Fitting a helical minibinder to a bacterial SCP orthologue domain

The site considered here poses a problem of mixed chemistry. Hydrophobic side chains, which favor burial, lie among charged groups and loop backbone, which need water or a polar partner. A binder has to cover the first kind without stranding the second. The target is a bacterial SCP orthologue domain-containing protein from Aeriscardovia sp., possibly just one domain of it.

Target sequence: MKRKKKTDPKRAPTRPEFHGASLSPSELRACIKGLEEGGLEACPRELVAKAVRFCASLLEEACPGESMEVRIVPFAACKVLQGTSPDPHNLTPPDFLEISPEIFLKLSFGLESWQDARPYLNISQLSRAKELGVLFPLLSAEK

Starting binder, 67 residues: MSEEEFEELVLQLMREAEEAVREGKSPEFVAARALLRMARAGPGDDADIDEKAQQFMRFMRRLRRRR

Backbone model:
Amino acid sequence: MKRKKKTDPKRAPTRPEFHGASLSPSELRACIKGLEEGGLEACPRELVAKAVRFCASLLEEACPGESMEVRIVPFAACKVLQGTSPDPHNLTPPDFLEISPEIFLKLSFGLESWQDARPYLNISQLSRAKELGVLFPLLSAEK
Amino acid sequence: MSEEEFEELVLQLMREAEEAVREGKSPEFVAARALLRMARAGPGDDADIDEKAQQFMRFMRRLRRRR
């Protein structure tokens, strides 16, 4: 059991030792099949949530930071990219990327290119979003 | 893919993971890629691929502790 009992509510979400341990290869297989067959409507909501959180934590690992918020509503939100802000005392609103679960998972697994997905992304700052774009696919469906 | 070929793939994935972590790549990201490769290459029996994935993840946890 993860150590989450009676933790401070403002504490960052407790992460498992590996997010891969929370999503098995059979679950990955099922999720990708659903995406290839026309979308996530046929997939159990719990599986979709697990897959989104799995990929979101990978994105955090790939580009840790707090300068941009990635929102995959309703399943996850994570903060990424190192701050290049000259003064951390300024309360500038964070940049954001808002993206649907289906598009996020397609990008993550290489089933959709960043370029083709661009019309479906809600982006506050294009240059910061480009930094994320080069990280996709997070996991290739190739091989 | 035969069970024997899949076992060899899992061993290869362990070696690749160790090298990638030594090169400074994220263990979480490395593990996720390996799990996807098992999902795609493994035999059609979900229980078999998930069992080998648990073995692989024990290996990854050992690698992560050594960091």
């Amino acid at each position: 059991m993860k150590r989450k009992k009676k933790t401070d509510p403002k504490r960052a979400p407790t992460r498992p030792e590996f997010h891969g341990a929370s999503l098995s290869p059979s679950e990955l297989r099922a999720c990708i099949k659903g995406l290839e067959e026309g979308g996530l409507e046929a997939c159990p909501r719990e599986l979709v949530a697990k897959a989104v959180r799995f990929c979101a934590s990978l994105l955090e690992e790939a580009c840790p930071g707090e300068s941009m918020e990635v929102r995959i509503v309703p399943f996850a939100a994570c903060k990424v990219l190192q701050g290049t802000s000259p003064d951390p005392h300024n309360l500038t609103p964070p940049d954001f990327l808002e993206i649907s679960p289906e598009i996020f998972l397609k990008l993550s697994f290489g089933l959709e290119s960043w370029q083709d997905a661009r019309p479906y992304l809600n982006i506050s700052q294009l240059s910061r979003a480009k930094e994320l774009g080069v990280l996709f696919p997070l996991l290739s469906a190739e091989k | 893919m035969s069970e024997e070929e899949f076992e060899e793939l899992v061993l290869q994935l362990m070696r690749e993971a160790e090298e990638a972590v030594r090169e400074g790549k994220s263990p979480e990201f490395v593990a996720a890629r390996a799990l996807l490769r098992m999902a795609r290459a493994g035999p059609g029996d979900d229980a078999d691929i998930d069992e080998k994935a648990q073995q692989f993840m024990r290996f990854m946890r050992r690698l992560r502790r050594r960091r």

All structures here are computed, and every change in binding reflects a model's assessment of the interface rather than a measurement.

The binder's second helix runs from the target's Phe18 and Leu58 toward the target's Pro25 and Leu139. A short loop passes target Arg29, and the third helix returns past target Ser26 to Phe18. Each design applies edits to the current lead, initially the starting binder. Edited residues always belong to the binder.

The first design combines Phe29→Leu and Leu35→Lys in the second helix. Phe29 rests against target Leu58 and Leu138, and Leu35 against target Gly20 and Pro25. By the model's reckoning, this variant is a weaker binder than the current lead. Lys35 hydrogen-bonds to the target backbone at Gly20, Ala21 and Leu23, while Leu29 meets target Leu58, Glu61 and Ala62. The binder shifts, however, and its Pro27 leaves target Phe18. The new bonds may not repay that displacement and the cost of partly burying a charge.

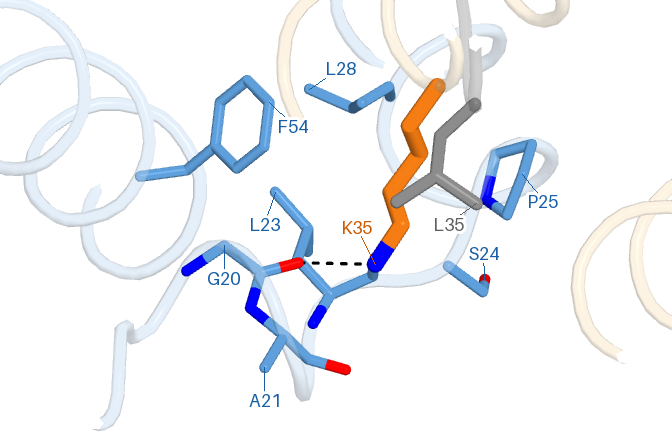
Leu35→Lys near target Gly20, Ala21, Leu23 and Pro25, with the old side chain gray, the new one orange and target residues blue. Only one of the repeated predictions is pictured each time, with dashes for its possible hydrogen bonds; the text goes by what most predictions agree on, which may be fewer bonds.

Next, Phe29→Trp enlarges the ring beside target Leu58 and Leu138, and Ala53→Ser adds a hydroxyl where the third helix touches target Pro25. The pair may render the binder less potent at binding than the current lead. Trp29 lies against target Leu58, Glu61 and Ala62 but misses Leu138, and Ser53 still meets target Pro25. Either the bulkier ring or a hydroxyl facing a nonpolar surface could be responsible.

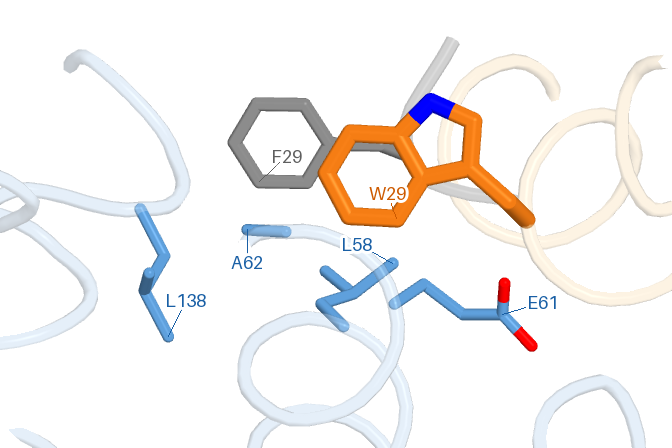
Phe29→Trp with target Leu58, Glu61, Ala62 and Leu138.

Arg40→Phe and Arg64→Tyr exchange charges for aromatic rings. Arg40 ends the second helix against target Ala141, and Arg64, in the third, lies on target Phe18. With both in place, the binder is predicted to underperform the current lead. Phe40 finds target Ile32 instead, and Tyr64 makes no lasting contact. Arginine's long, flexible side chain may reach surfaces that a rigid ring cannot.

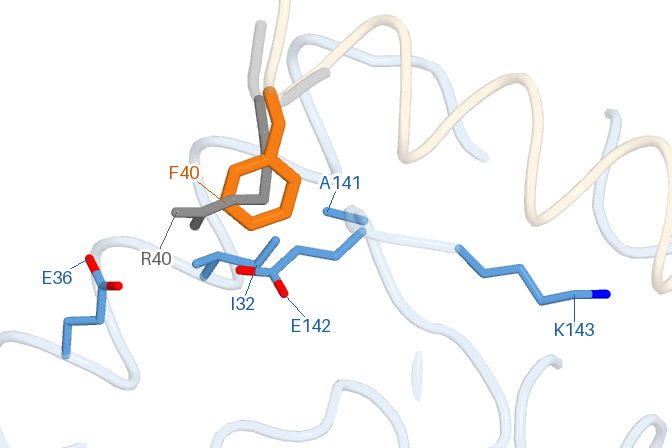
Arg40→Phe with target Ile32, Glu36 and Ala141.

Another design pairs Glu28→Asp with Arg64→Glu. Glu28 touches target Phe18, hydrogen-bonds to the backbone of target His19 and sits near the like charge of target Glu61; Arg64 also touches Phe18. Incorporating these edits is expected to reduce affinity. Asp28 bonds to His19 but no longer to its backbone, and remains near Glu61, while Glu64 leaves the target. The edits thus appear to give up contacts without relieving the repulsion.

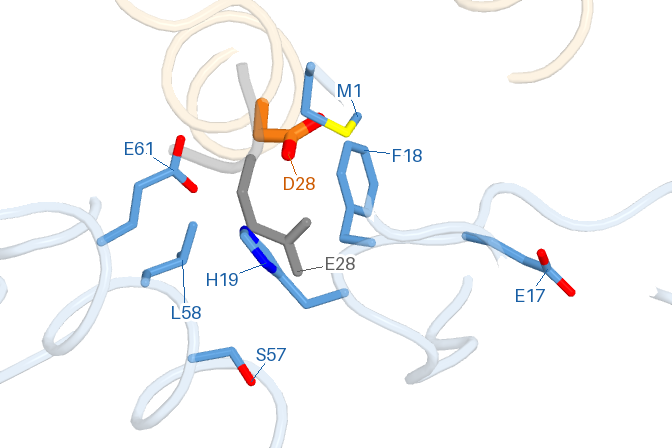
Glu28→Asp with target Phe18, His19 and Glu61.

Glu28→Tyr and Leu35→Trp put large rings in place of the glutamate bonded to target His19 and the leucine beside target Gly20 and Pro25. The predicted verdict is a large loss. Tyr28 keeps only target Glu61, and Trp35 reaches target Arg15, Pro16 and Pro25. The binder moves, taking its Pro27 and Ala31 off target Phe18. The added bulk probably prevents the helix from seating as before.

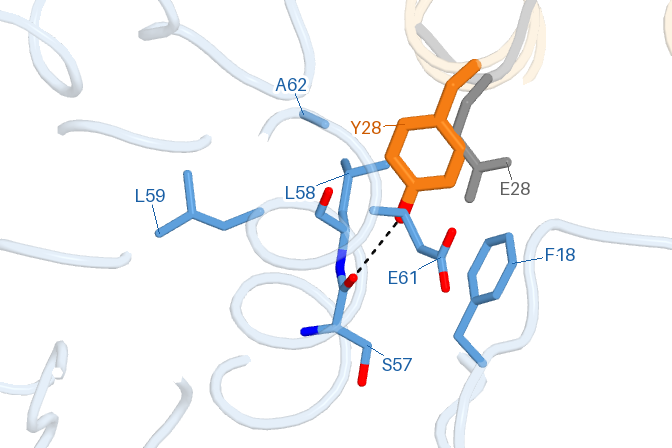
Glu28→Tyr near target Phe18, Leu58 and Glu61, with the old binder laid onto the new pose.

Arg40→Tyr replaces the residue touching target Ala141, and Pro43→Arg replaces a loop proline whose backbone hydrogen-bonds to target Arg29. As the model sees it, this is a far weaker binder than the current lead. Tyr40 meets target Ile32 and Leu139, and Arg43 forms a salt bridge with target Glu36. Yet the proline's bond to Arg29 disappears, as does the distant bond from binder Glu28 to target His19. Proline restricts backbone shape, so its removal may loosen the loop more than a salt bridge can offset.

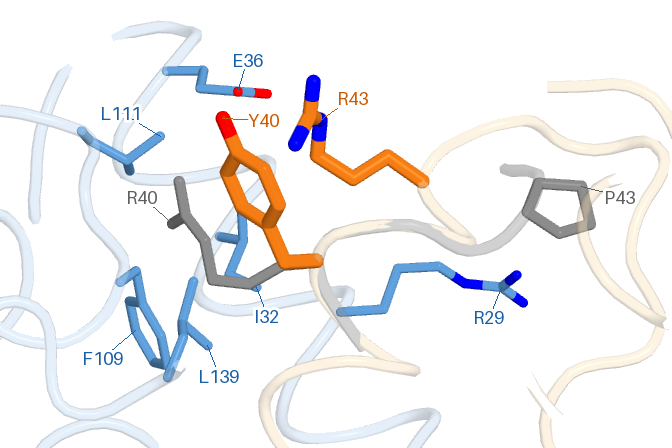
Arg40→Tyr and Pro43→Arg near target Arg29, Ile32, Glu36 and Leu139, with the old binder laid onto the new pose.

Pro43→Gln alters the same link to target Arg29, this time with Ala53→Met opposite target Pro25. These edits may leave the binder much less potent than the current lead. Gln43 has no stable partner, and although Met53 still touches Pro25, the binder shifts and its Pro27 loses target Phe18. A loosened loop and crowding by methionine are both plausible causes.

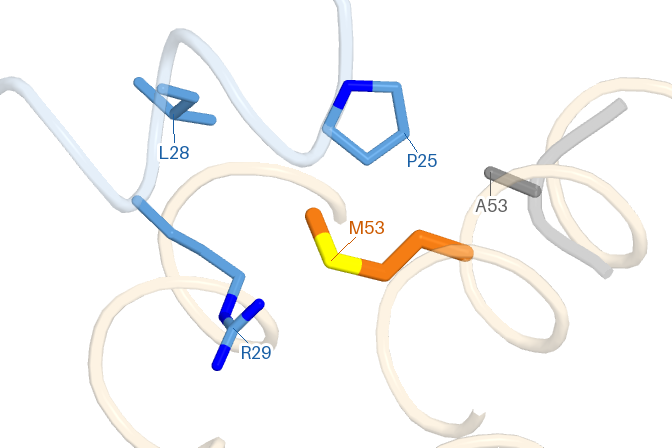
Ala53→Met with target Pro25, Leu28 and Arg29.

Ala39→Val and Gly44→Phe enlarge small residues around the turn. Ala39 touches target Pro25 and bonds through its backbone to target Arg29, which Gly44 only grazes. So modified, the binder appears in the model to fall far short of the current lead. Val39 adds target Leu28 but loses its backbone bond, and Phe44 makes a backbone bond to Arg29. Farther away, binder Pro27 and Ala31 release target Phe18. Extra bulk at the turn may pry the other end of the helix loose.

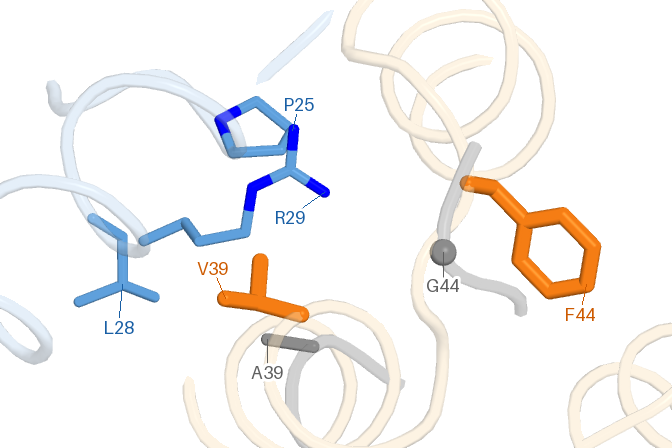
Ala39→Val and Gly44→Phe with target Pro25, Leu28 and Arg29.

Pro27→Ala and Met60→Leu change residues that approach target Phe18 from the second and third helices. Introducing them is predicted to lower affinity. Neither replacement holds a contact with the target, and binder Glu28 loses its bond to target His19. The shorter or smaller side chains probably leave the phenylalanine ring less well enclosed.

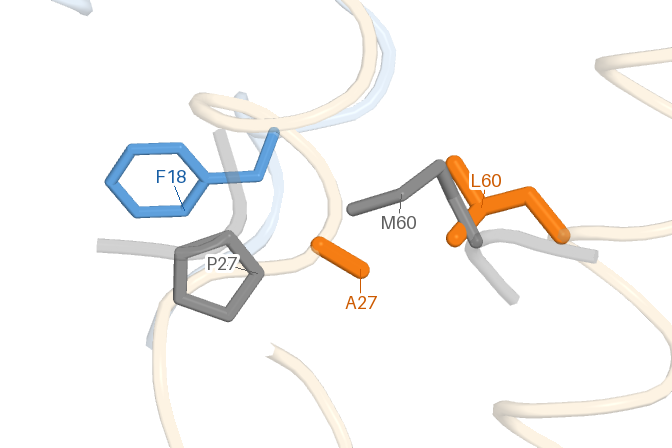
Pro27→Ala and Met60→Leu with target Phe18.

Arg33→Gln and Leu36→Phe sit a turn apart in the second helix. Arg33 skims target Leu138 and Leu139, and Leu36 touches only Leu139. The computed verdict is a gain. Phe36 spreads across target Ile32, Phe109, Leu139, Ser140 and Ala141, while Gln33 rests on Leu139 and hydrogen-bonds to the Ser140 backbone. The ring seems to fill a largely hydrophobic hollow while the amide satisfies its polar rim, though their contributions cannot be separated. This design becomes the current lead, and both edits carry forward.

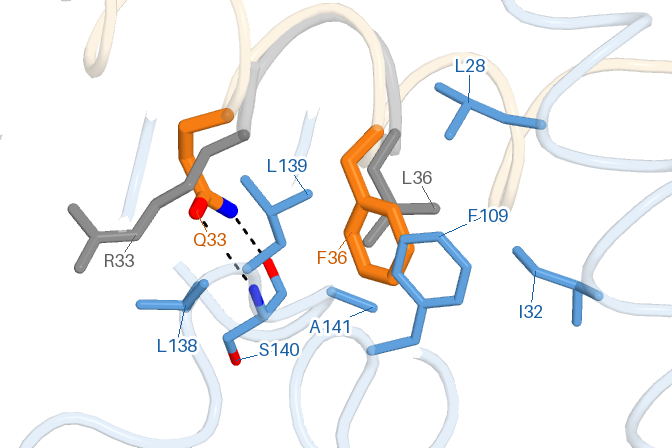
Leu36→Phe and Arg33→Gln with target Ile32, Phe109, Leu139, Ser140 and Ala141.

On that background come Pro27→Val, beside target Phe18, and Asp50→Thr, in the third helix, where the aspartate hydrogen-bonds to the side chain and backbone of target Ser26. The model rates this variant a weaker binder than the current lead. Val27 keeps the Phe18 contact, but Thr50 scarcely reaches Ser26. The lost bonds are the likelier cause, since a short hydroxyl side chain cannot readily replace a carboxylate.

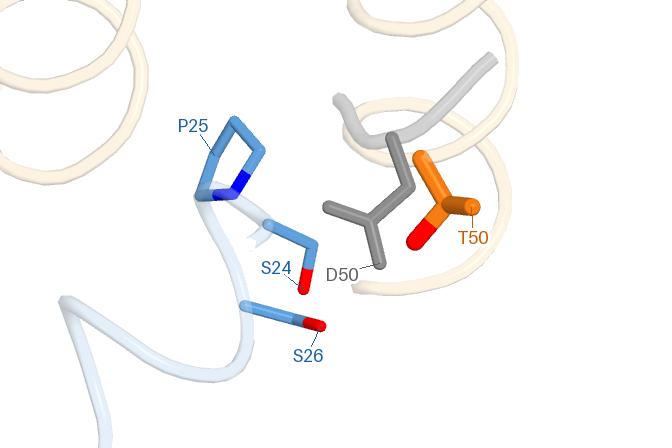
Asp50→Thr with target Ser24, Pro25 and Ser26.

Ser26→Gly removes the binder hydroxyl that bonds to target Glu61 just before the second helix, and Ala32→Val enlarges a residue facing target Phe54 and Leu58. Together they may make the binder far less potent than the current lead. Gly26 loses touch with the target. Val32 adds target Phe18, but binder Ala31 and Met57 come off that ring. The branched valine may act as a wedge just as a polar anchor is removed.

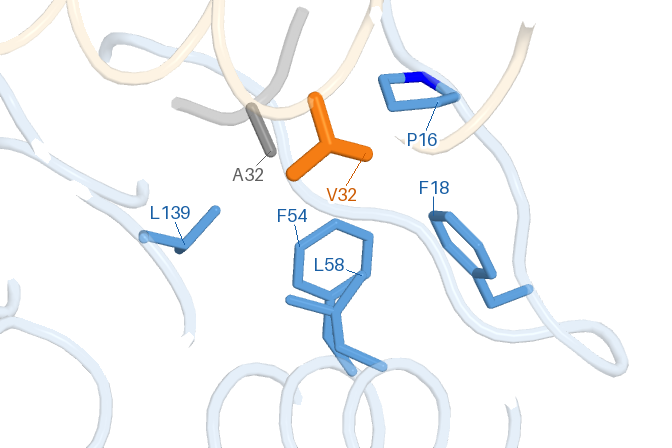
Ala32→Val with target Phe18, Phe54 and Leu58.

Glu3→Lys reverses a charge in the first helix, which makes no stable contact there, and Phe29→Ile replaces a ring now touching target Leu58, Glu61, Ala62 and Leu138. With these edits, the binder is predicted to outbind the current lead. Lys3 also stays off the target. Ile29 touches only Glu61 and Ala62, and binder Glu28 regains contact with Glu61. A compact side chain may let the helix settle better, although the charge reversal could contribute. Both edits pass into the new current lead.

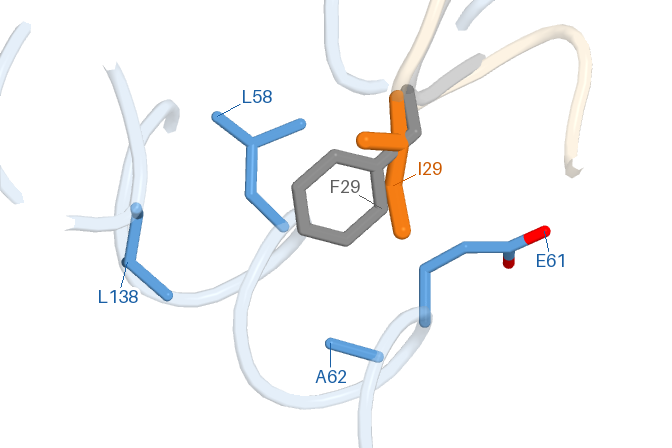
Phe29→Ile with target Leu58, Glu61, Ala62 and Leu138.

Ala47→Glu and Ala53→Gly both fall in the third helix. Ala47 has no regular target partner, and Ala53 touches target Pro25. Incorporating the pair is expected to boost affinity. Glu47 makes no contact and Gly53 hardly meets Pro25, but binder Gly44 gains a backbone bond to target Arg29, and binder Asp50 a bond to target Ser24. Removing the methyl group may allow a closer approach, which would fit the poorer predictions for designs containing Ser53 or Met53. Neither edit is tested alone, and both are kept in the new current lead.

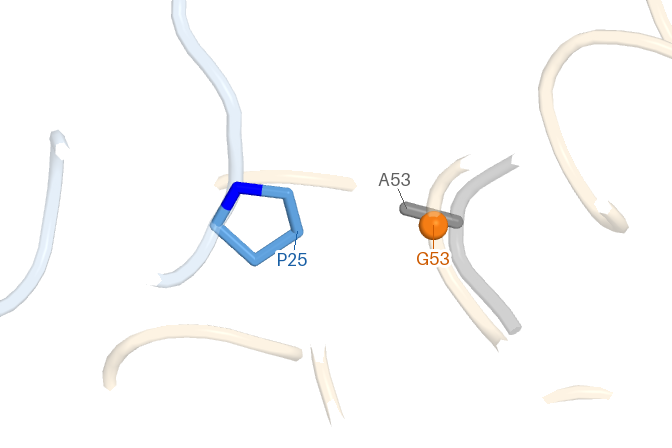
Ala53→Gly with target Pro25.

Ile29→Leu reshapes the residue against target Glu61 and Ala62, and Asp45→Glu lengthens a loop residue that brushes target Arg29. The modelled verdict is about neutral, so the current lead stands. Leu29 adds target Leu58, and Glu45 stays peripheral. Either aliphatic residue seems acceptable at position 29, which suggests that Lys35 was the greater liability in the first design.

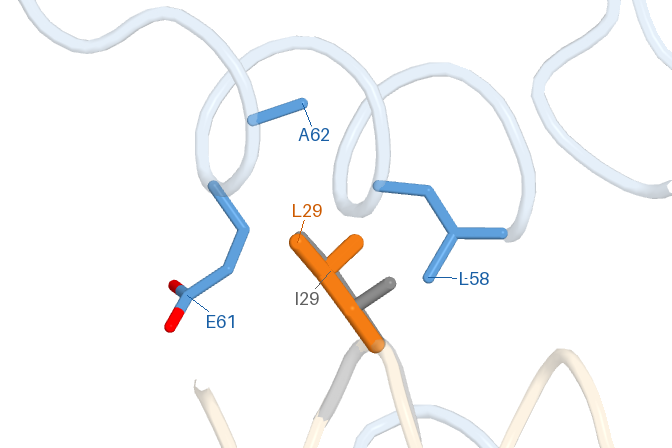
Ile29→Leu with target Leu58, Glu61 and Ala62.

Pro27→Phe and Asp50→Tyr replace the proline against target Phe18 and the aspartate now bonded to target Ser24 and Ser26. By the model's estimate, this variant binds far more weakly than the current lead. Neither ring finds a lasting partner, and binder Gly44 loses its bond to target Arg29. Tyrosine, like threonine, apparently cannot reproduce the aspartate's hydrogen bonds.

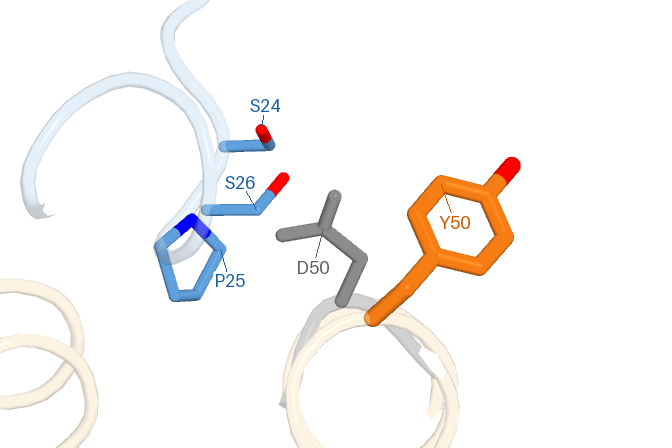
Asp50→Tyr with target Ser24, Pro25 and Ser26.

Met38→Tyr changes a second-helix residue touching target Pro25, and Arg61→Pro a third-helix residue touching target Phe18. The edits may render the binder less potent than the current lead. Tyr38 keeps Pro25, but Pro61 leaves the target, and binder Pro27 and Glu28 also lose Phe18. Proline lacks the backbone hydrogen that a helix needs, so it may distort the enclosure around that ring.

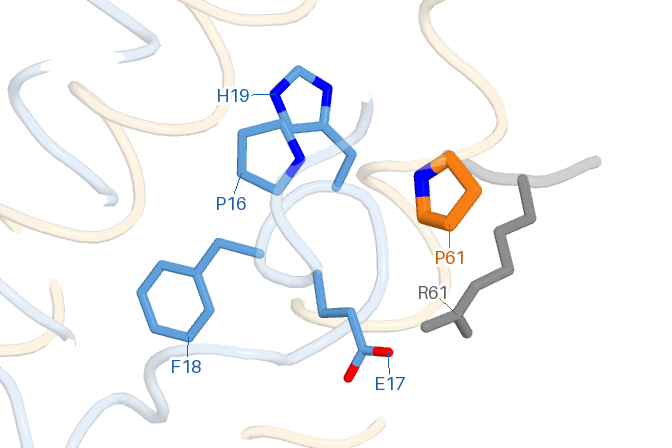
Arg61→Pro with target Pro16, Glu17, Phe18 and His19.

The best design overall carries Glu3→Lys, Phe29→Ile, Arg33→Gln, Leu36→Phe, Ala47→Glu and Ala53→Gly. It is predicted to bind far better than the starting binder, with a confidently modelled interface.

Final sequence: MSKEEFEELVLQLMREAEEAVREGKSPEIVAAQALFRMARAGPGDDEDIDEKGQQFMRFMRRLRRRR

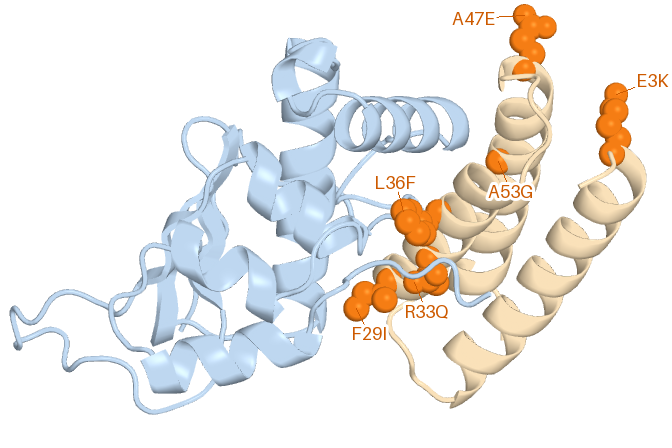
The whole final complex, with the target pale blue, the binder pale orange and side chains that differ from the start as orange spheres.

Because the edits come in pairs, preferences at single positions remain inferences. The predictions favor enclosing target Phe18 with binder Pro27, Glu28 and Ala31 from one helix, and the long side chains of Met57, Met60, Arg61 and Arg64 from the other. They favor an aromatic ring at binder position 36 against target Ile32, Phe109 and Leu139, with glutamine at 33 for the neighboring backbone. Binder position 29 suits isoleucine or leucine, position 35 its leucine, and positions 32, 39 and 53 very small side chains.

The favored polar anchors are binder Ser26 to target Glu61, binder Glu28 to the target His19 backbone, binder Asp50 to target Ser24 and Ser26, and binder Asp46 and the Gly42–Pro43–Gly44 backbone to target Arg29. The predictions argue against bulk where the helices lie close to the target, against removing the loop proline or adding one within the third helix, and against new contacts that come at the expense of the hold on target Phe18.